Client: My target is a helix-turn-helix domain-containing protein from Lachnospiraceae: MPQTSHPISSDQEHAVLTVLSVADVAEYLCVGKNRVYELLNTGKLKGFRIGVAWKISQVALEAYILDASKL

My starting design is an antibody Fv: VH: EVQLQQSGPELVQPGASVKISCKTSGYIFTDDAMHWVKQSHGKSLEWIGGILPNNGYTSYKQSFKDKATLTVDKSSSTAYMELNSLTSEDSAVYYCATEEMEYWGQGTLVTVSA VL: DILLTQSPAILSVSPGERVSFSCRASQSVSNELHWFQQRINGSPRLLIEYVSTLASGIPSRFSGSGSGTDFTLTINSVESEDIADYYCQQSLGEYWTFGSGTKLEIK

Structure prediction before any mutation:
């Protein structure tokens, strides 16, 4: 019954098109920014740095949501 | 409460170096980048650079790359900035600030004597 | 580097007046534009983050607006405690920059 729930080619084509700040992710998830920093620092949410600032791809955010939802 | 306590004022001679400290408390030091900012008298703020305390990675504004060196001591939750080859143009107040720049140190005045 | 141009350099207003501070970026900074207040002899204080979000403890008379390259900080009714310098700052690039500042004076 379980199957891949996301379009592989669509996700691959847009992997870097939308880049979010910590504040953007916090607003999207309806949590405080400190919670987003916790997720990034523990590795549960995958992010990357531009200089010393965290950035999060939309693909990484979607992957977090799918994993946290057990999908 | 988050606190950033900087070392006291420095009066130094041209050509010398100075190392400014920023001791932190009230948050997890290794989770956040630390930023450093320069303000010359009567002038705007200049971002110098930042450091990631967890792994020591640094990023500098190009004009400060050969002037400033950022380091941390994780065991004491303290960030440092060293300024080398000082000239009168380096006389300024220097601030440390947290990743979101919500919390700032009180500033450290560096005066380079003529 | 992304240049932030603030105008005017000095604003002089009477208590209770509405005042607006302008910040223009040399290229789009998306929503990564922030505002700071600095009172005489004080450290910078975060007022507004991400264009329009008030920082913790900032009075509601402060507001921010704009997008892309053109941003505005507004004080609805200026109070004497608002005498300060005001700076915009961008965090989009690897190298962060501040504007040149606008000094607010109260007549």
């Amino acid at each position: 019954m379980p199957q891949t729930s996301h379009p592989i080619s669509s996700d691959q084509e847009h992997a870097v098109l939308t880049v979010l700040s910590v504040a953007d992710v916090a607003e999207y998830l309806c949590v405080g920014k400190n919670r987003v920093y916790e997720l990034l620092n523990t590795g549960k949410l995958k992010g990357f740095r531009i200089g010393v600032a965290w950035k999060i791809s939309q693909v990484a955010l979607e992957a977090y949501i799918l994993d946290a939802s057990k999908l | 409460e988050v606190q950033l306590q900087q070392s006291g004022p420095e009066l130094v001679q041209p050509g010398a170096s100075v190392k400014i400290s920023c001791k932190t408390s009230g948050y997890i030091f290794t989770d956040d980048a630390m930023h450093w900012v320069k303000q010359s008298h009567g002038k705007s703020l200049e971002w110098i650079g930042g450091i990631l305390p967890n792994n020591g990675y640094t990023s500098y504004k190009q004009s400060f790359k050969d002037k400033a060196t950022l380091t941390v001591d994780k065991s004491s939750s303290t960030a440092y900035m060293e300024l080398n080859s000082l000239t009168s143009e380096d006389s300024a107040v220097y601030y440390c600030a947290t990743e979101e720049m919500e919390y700032w140190g009180q500033g450290t005045l560096v005066t380079v004597s003529a | 580097d992304i240049l932030l141009t603030q105008s005017p350099a000095i604003l002089s207003v009477s208590p209770g007046e509405r005042v607006s501070f302008s910040c223009r970026a040399s290229q789009s900074v998306s929503n990564e534009l922030h505002w700071f207040q600095q009172r005489i002899n004080g450290s910078p204080r975060l007022l507004i983050e991400y264009v329009s979000t008030l920082a913790s403890g900032i009075p509601s008379r402060f507001s921010g607006s704009g997008s892309g390259t053109d941003f505005t900080l507004t004080i609805n009714s200026v109070e004497s405690e608002d005498i300060a310098d005001y700076y915009c700052q961008q965090s989009l690039g690897e190298y962060w920059t501040f504007g040149s500042g606008t000094k607010l004076e109260i007549k």

How does it sit on the target?

Consultant: Every structure and binding effect here is predicted; none of these binders has been made or tested. Numbering is sequential along each chain.

VH A33, L52, Y57 and S59, with VL E94, gather around the target's G51–V52 loop. On the flanking strands, target R49 pairs with VH E99 and target K55 with VL E32. On the helices, target K33 forms salt bridges with VH E100 and VL E49, target Y37 hydrogen-bonds to VH E100, and target N41 meets VH D31. VL Y50 rests against target S21 and A23, and VL N31 hydrogen-bonds to target D24.

Client: What would you expect from VH D31M/G50P/E100R?

Consultant: Expect weaker binding than the start, which remains our reference, the best design so far. No reliable pose emerges. In CDR-H3, arginine replaces an acid paired with target K33, so repulsion is plausible. The other replacements may contribute: methionine changes the residue facing target N41, and proline restricts the backbone where a flexible glycine lies near target V52.

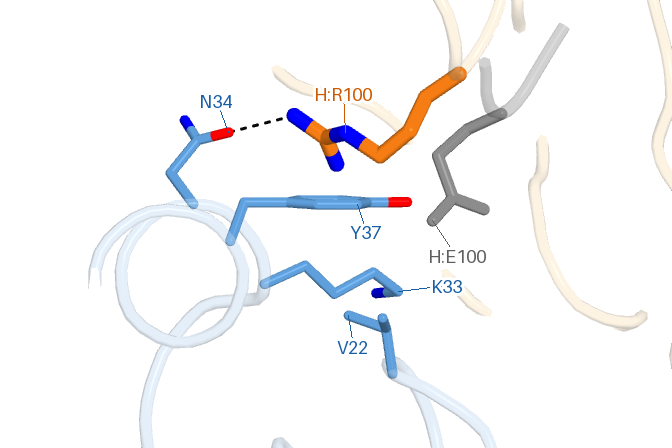
VH E100R, with the old side chain gray, the new one orange, and target V22, K33, N34 and Y37 blue. These views use one predicted model apiece and draw its polar contacts as dashes; a bond that most other predictions lack is treated as absent in the text.

Client: How would you classify VH L52G with VL A55Q/E94D?

Consultant: Strongly affinity-reducing, by prediction. VH L52, in CDR-H2, lies against target R49 and V52, and glycine removes that hydrophobic surface. VL E94D also shortens a side chain touching target G51, while VL A55 has no lasting contact to lose. With the variant's placement uncertain, these are only possible causes.

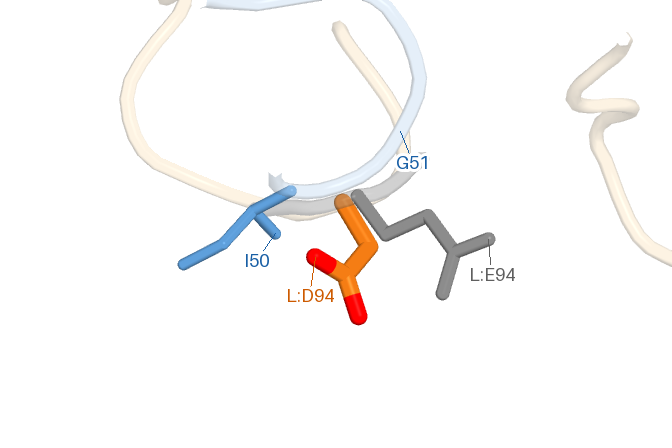
VL E94D beside target I50 and G51.

Client: Would VH S59M/E99D with VL E94V be a step backward?

Consultant: Yes, predicted binding worsens sharply, with no dependable pose. Aspartate keeps the charge of VH E99 but, being one carbon shorter, may fall short of target R49. The other two replacements put hydrophobic side chains in place of polar ones that meet target G51.

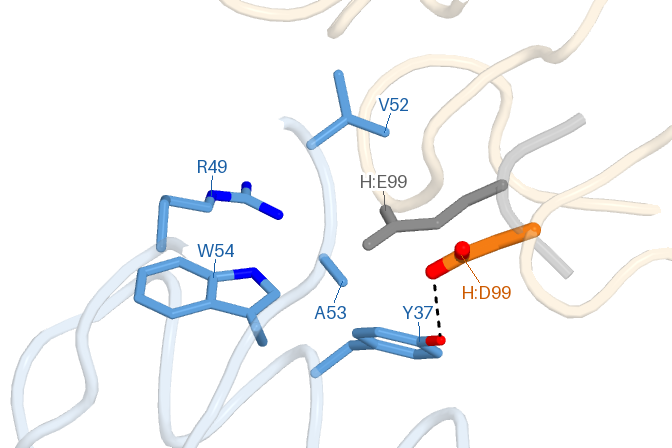
VH E99D with target Y37, R49 and W54.

Client: What should I expect from VH A33I/I51Y/E100M?

Consultant: Weaker binding, likely, and the new contacts are uncertain. Methionine cannot reproduce the VH E100 salt bridge to target K33, and isoleucine may crowd target V52 where the small VH A33 fits. VH I51Y adds further bulk at a position that only skims the same valine.

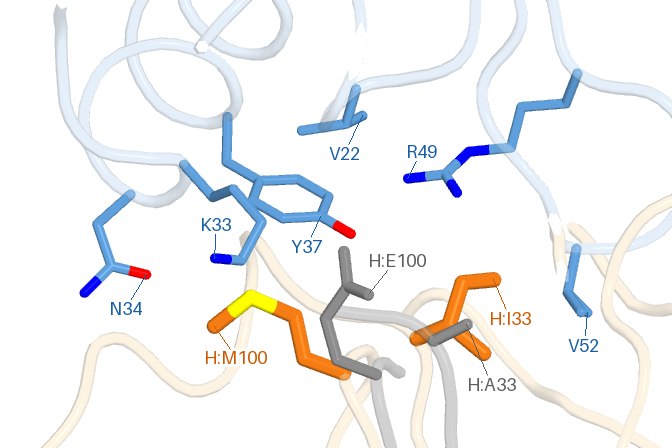
VH E100M and A33I with target K33, Y37, R49 and V52.

Client: How do you classify VH D31W/N54D with VL N31R?

Consultant: Affinity-enhancing in the prediction, so this becomes the reference. In CDR-H1, the broad ring of VH W31 covers target E38 as well as N41, and removes a negative charge near that glutamate. In CDR-L1, VL R31 exchanges a hydrogen bond to target D24 for salt bridges to D24 and E27. VH D54 makes no lasting contact, and VH S59 loosens from target G51. Both new interactions look favorable, but the credit cannot be divided.

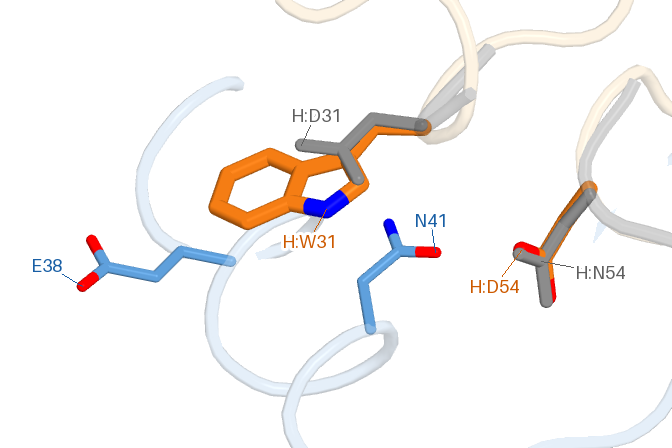
VH D31W and N54D with target E38 and N41.

Client: Is VL Y50V a step backward?

Consultant: No, more like standing still in predicted binding, so the reference stays. In CDR-L2, valine only grazes target S21, A23 and D24, whereas tyrosine rests on the first two. New contacts elsewhere, including a salt bridge from VH E102 to target K33, may compensate.

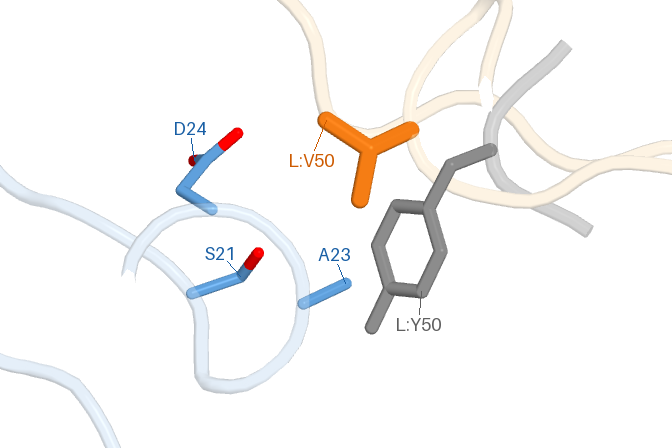
VL Y50V beside target S21, A23 and D24.

Client: What would happen with VH W31T/A33F/H35I?

Consultant: Expect much weaker binding, without a trustworthy pose. All three replacements fall in CDR-H1. Threonine gives up the ring covering target E38 and N41, while phenylalanine may be too bulky beside target V52, which VH H35 also brushes.

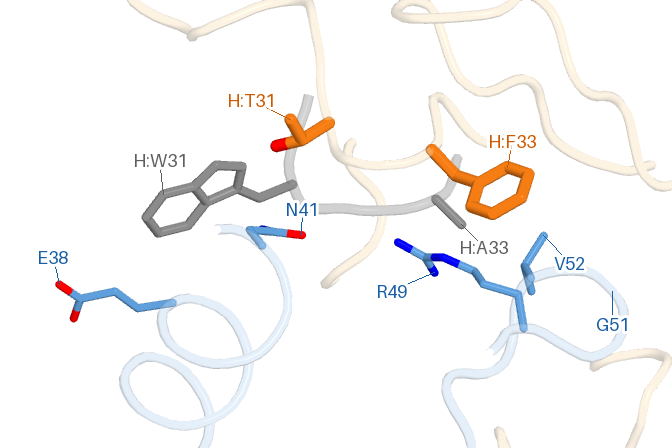
VH W31T and A33F with target E38, N41 and V52.

Client: Where would you class VH W31N/E100W with VL Y50F?

Consultant: As predicted to reduce affinity. VH N31 keeps target N41 but loses E38. VH W100 lies against target V22, K33 and Y37, without the glutamate's hydrogen bond to Y37, and VL F50 shifts from target S21 toward K33. Although Y37 finds other hydrogen-bond partners, the salt bridges from VL R31 to target D24 and VL E32 to target K55 disappear. The added packing may not repay those losses.

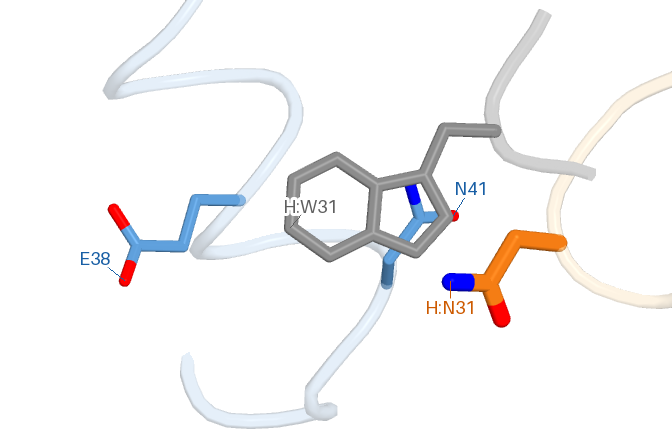
VH W31N beside target E38 and N41.

Client: Would VH D32G with VL R31K/Y50I set the binder back?

Consultant: No, predicted binding holds about level, and the reference stands. VH G32 drops a faint contact with target Y37, VL K31 reaches target D24 but not E27, and VL I50 meets target A23 and D24. Gains elsewhere, including VH W31 against target Y37, may balance the lost salt bridge.

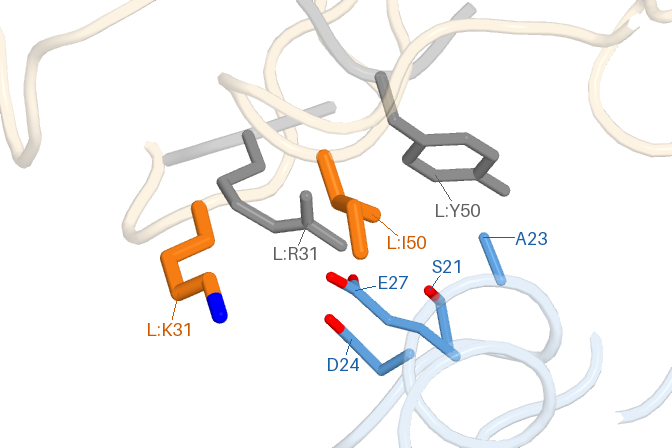
VL Y50I and R31K with target S21, A23, D24 and E27.

Client: What would you expect from VH I51F alone?

Consultant: Expect weaker binding, probably. Both side chains at this CDR-H2 position only skim target V52, so the contacts do not explain it. The ring might disturb the antibody's own loop.

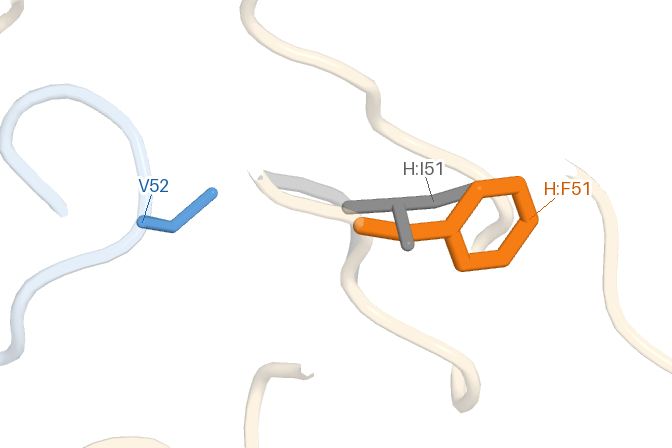
VH I51F near target V52.

Client: How would you classify VH W31Y/L52E with VL Y50W?

Consultant: Strongly affinity-reducing as modelled, with no settled pose. Glutamate at VH 52 might seem suited to target R49, but it also puts a charge where leucine contacts hydrophobic target V52, and shielding a charge from water is costly. Either aromatic replacement could matter too.

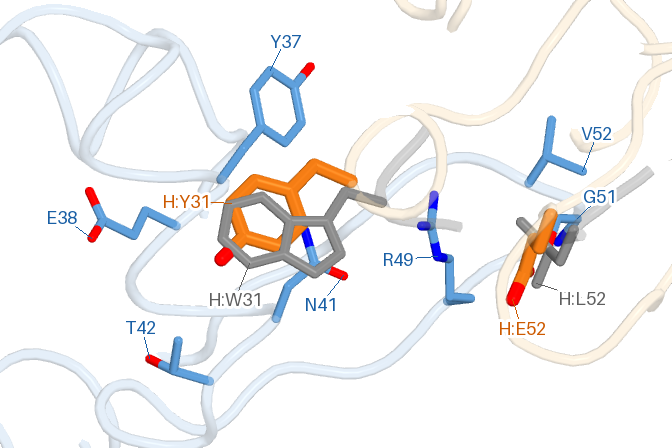
VH W31Y and L52E with target E38, N41, R49 and V52.

Client: Would VH T30L/I51R with VL E32Q be a step backward?

Consultant: Yes, predicted binding worsens. VL Q32 has nearly the shape of glutamate but no charge, so it loses the salt bridge to target K55, a plausible cost. VH L30 gives up a marginal contact with target N41, while VH R51, like isoleucine, hardly reaches target V52.

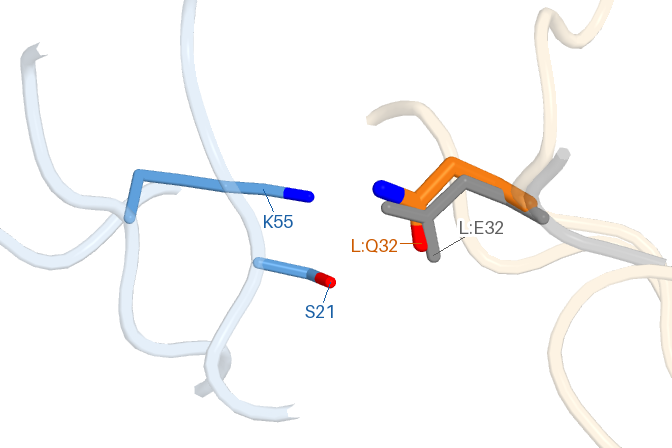
VL E32Q with target S21 and K55.

Client: What do you expect from VH D32Y?

Consultant: Expect much stronger binding; this is the new reference. The aspartate in CDR-H1 only brushes target Y37, whereas tyrosine packs against it and hydrogen-bonds to target N34. This single replacement owns the gain, probably because its ring and hydroxyl suit an aromatic and a polar residue on neighboring turns of the helix.

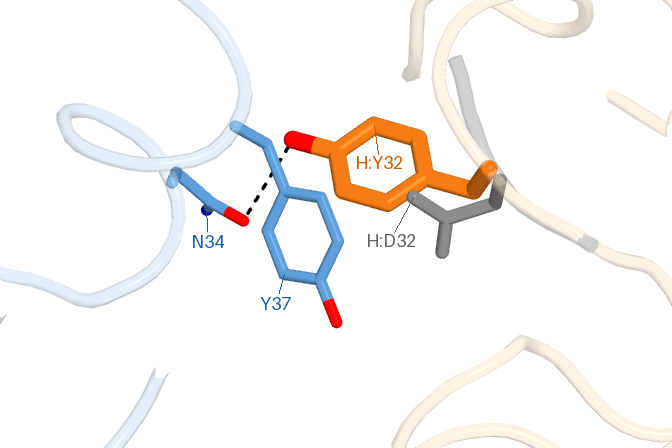
VH D32Y beside target N34 and Y37.

Client: Is VH Y57S/E100W with VL E49D affinity-enhancing, affinity-reducing or neutral?

Consultant: Strongly affinity-reducing, by prediction. VH S57 loses the tyrosine's hold on target G51 and V52. VH W100 still meets target Y37, but forfeits the hydrogen bond there and the salt bridge to target K33, though VL D49, in the framework, keeps its own. The links from VH Y32 to target N34 and VL E32 to target K55 also go, so several losses probably add up.

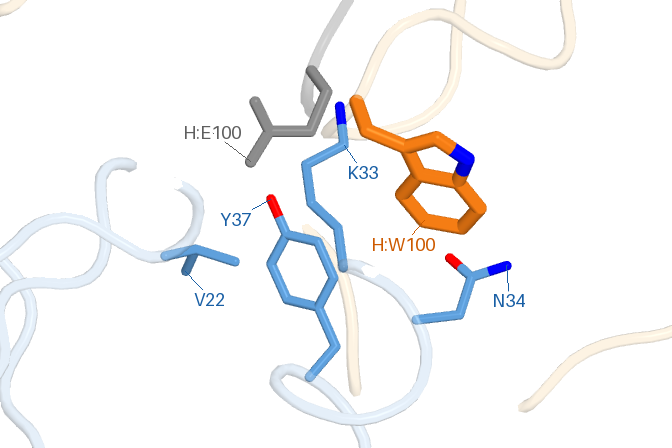
VH E100W with target V22, K33, N34 and Y37.

Client: Would VL W96Y be a step backward?

Consultant: No, predicted binding stays about where it is, and the replacement is not carried forward. Either ring in CDR-L3 makes only glancing contact with target A53, so little changes at the interface.

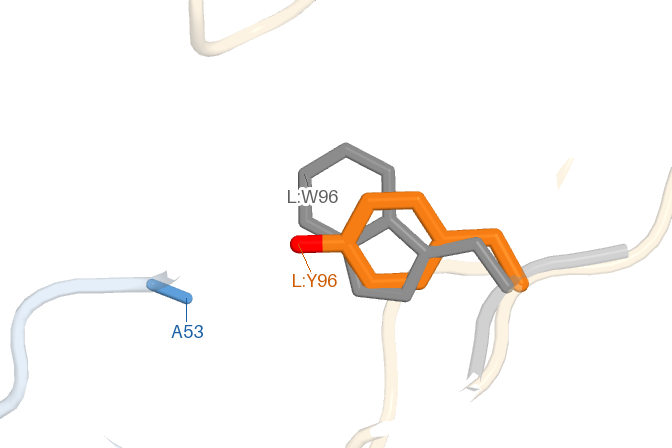
VL W96Y near target A53.

Client: What would you expect from VH S59K with VL Y50M/G93R?

Consultant: Expect weaker binding, likely. VH K59 settles against target G51, which serine only grazes, while VL E94 moves from target G51 to I50. VL M50 keeps target A23 but loses S21, and VL R93 finds no stable partner. Two added positive charges may be unwelcome around the target segment bearing R49, but the contacts point to no clear cause.

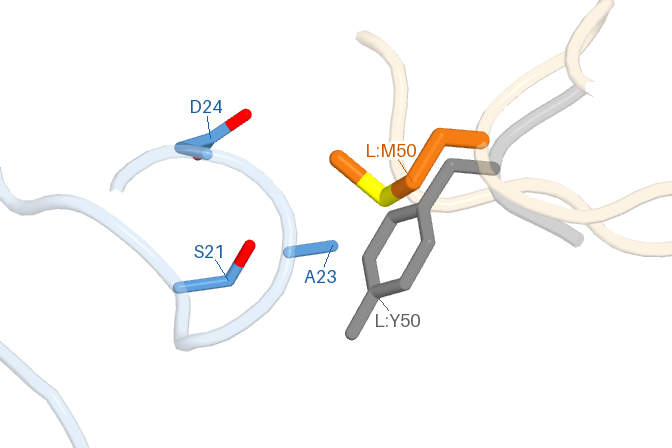
VL Y50M beside target S21, A23 and D24.

Client: How would you classify VH L52I/T58A with VL Y95P?

Consultant: Affinity-enhancing as modelled, and it becomes the reference. VH I52 touches target R49 and V52 just as leucine does, and neither VH 58 nor VL 95 has a lasting contact before or after. The differences appear elsewhere. VL E94 gains a hydrogen bond to the backbone of target V52, and VL R31 recovers its salt bridge to target E27, which the previous reference lacks. Meanwhile VH A33 and Y57 ease off target V52, and VH E100 loses its salt bridge to target K33. Proline may hold CDR-L3 in a shape that presents the neighboring VL E94 well, but no variant isolates that effect.

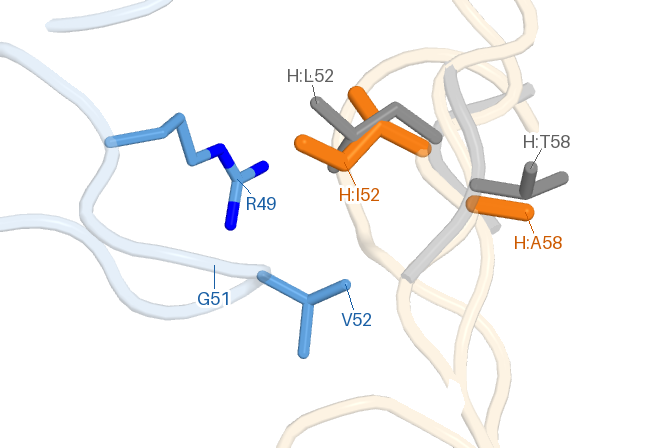
VH L52I and T58A with target R49, G51 and V52.

Client: Would VH Y32L/I51G/S59G be a step backward?

Consultant: Yes, predicted binding worsens greatly. VH L32 still lies against target Y37 but has no hydroxyl to offer target N34. VH G59 loses a faint contact with the target's G51–V52 loop, and the two glycines may loosen CDR-H2. The salt bridge from VL R31 to target E27 also goes. Extra packing on target V52 and a restored salt bridge from VH E100 to target K33 apparently do not make up the difference.

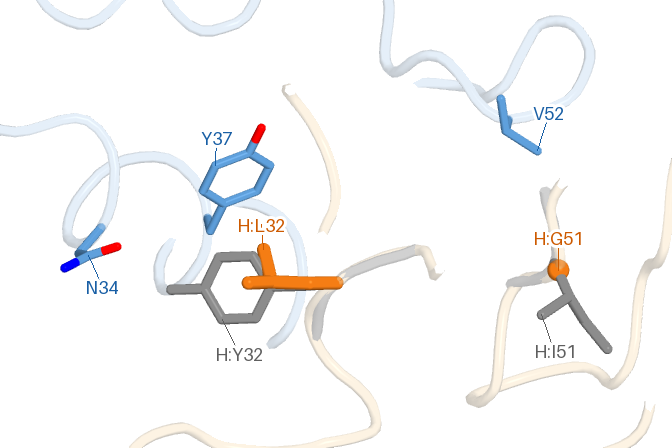
VH Y32L and I51G with target N34, Y37 and V52.

Client: Which design comes out best overall?

Consultant: The one carrying VH D31W/D32Y/L52I/N54D/T58A and VL N31R/Y95P. It is predicted to bind far better than the start, and its interface is modelled with confidence.

Its sequence is: VH: EVQLQQSGPELVQPGASVKISCKTSGYIFTWYAMHWVKQSHGKSLEWIGGIIPDNGYASYKQSFKDKATLTVDKSSSTAYMELNSLTSEDSAVYYCATEEMEYWGQGTLVTVSA VL: DILLTQSPAILSVSPGERVSFSCRASQSVSRELHWFQQRINGSPRLLIEYVSTLASGIPSRFSGSGSGTDFTLTINSVESEDIADYYCQQSLGEPWTFGSGTKLEIK

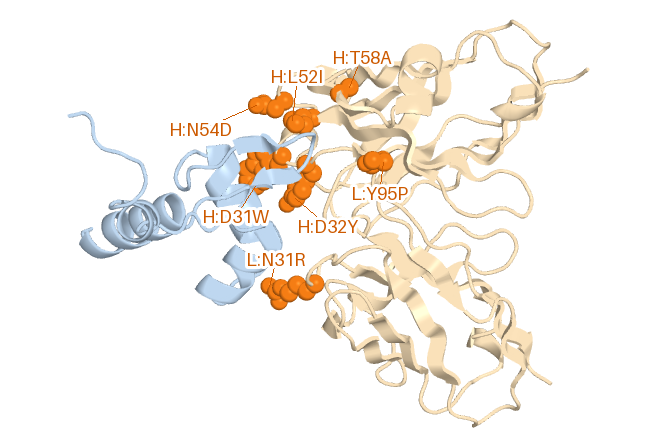
The whole final complex, with the target pale blue, the binder pale orange, and the side chains that differ from the start as orange spheres.

Client: What does this target want from a binder?

Consultant: The predictions favor aromatic side chains along the target helix running from K33 to N41. The clearest case is tyrosine at VH 32, which packs against target Y37 and hydrogen-bonds to target N34. Tryptophan at VH 31 covers target E38 and N41, though its benefit is seen only alongside other replacements.

They also favor complementary charges: glutamate at VH 99 for target R49, an acid at VL 49 for target K33, and a basic residue at VL 31, where arginine can reach both target D24 and E27. Glutamate at VH 100 supplies a hydrogen bond to target Y37. Around the target's G51–V52 loop, they favor a branched hydrophobic residue at VH 52, tyrosine at VH 57, and glutamate at VL 94 to meet the backbone. VL 50 is more forgiving, accepting valine, and VL 96 accepts tyrosine.

The predictions argue against replacing VH E100, adding bulk at VH 33, putting glycine or an acid at VH 52, and neutralizing VL E32, although each of those warnings comes from variants with several replacements. They also favor leaving VH I51 alone: it hardly touches the target, yet every variant that alters it is predicted to bind worse, including the one that changes nothing else.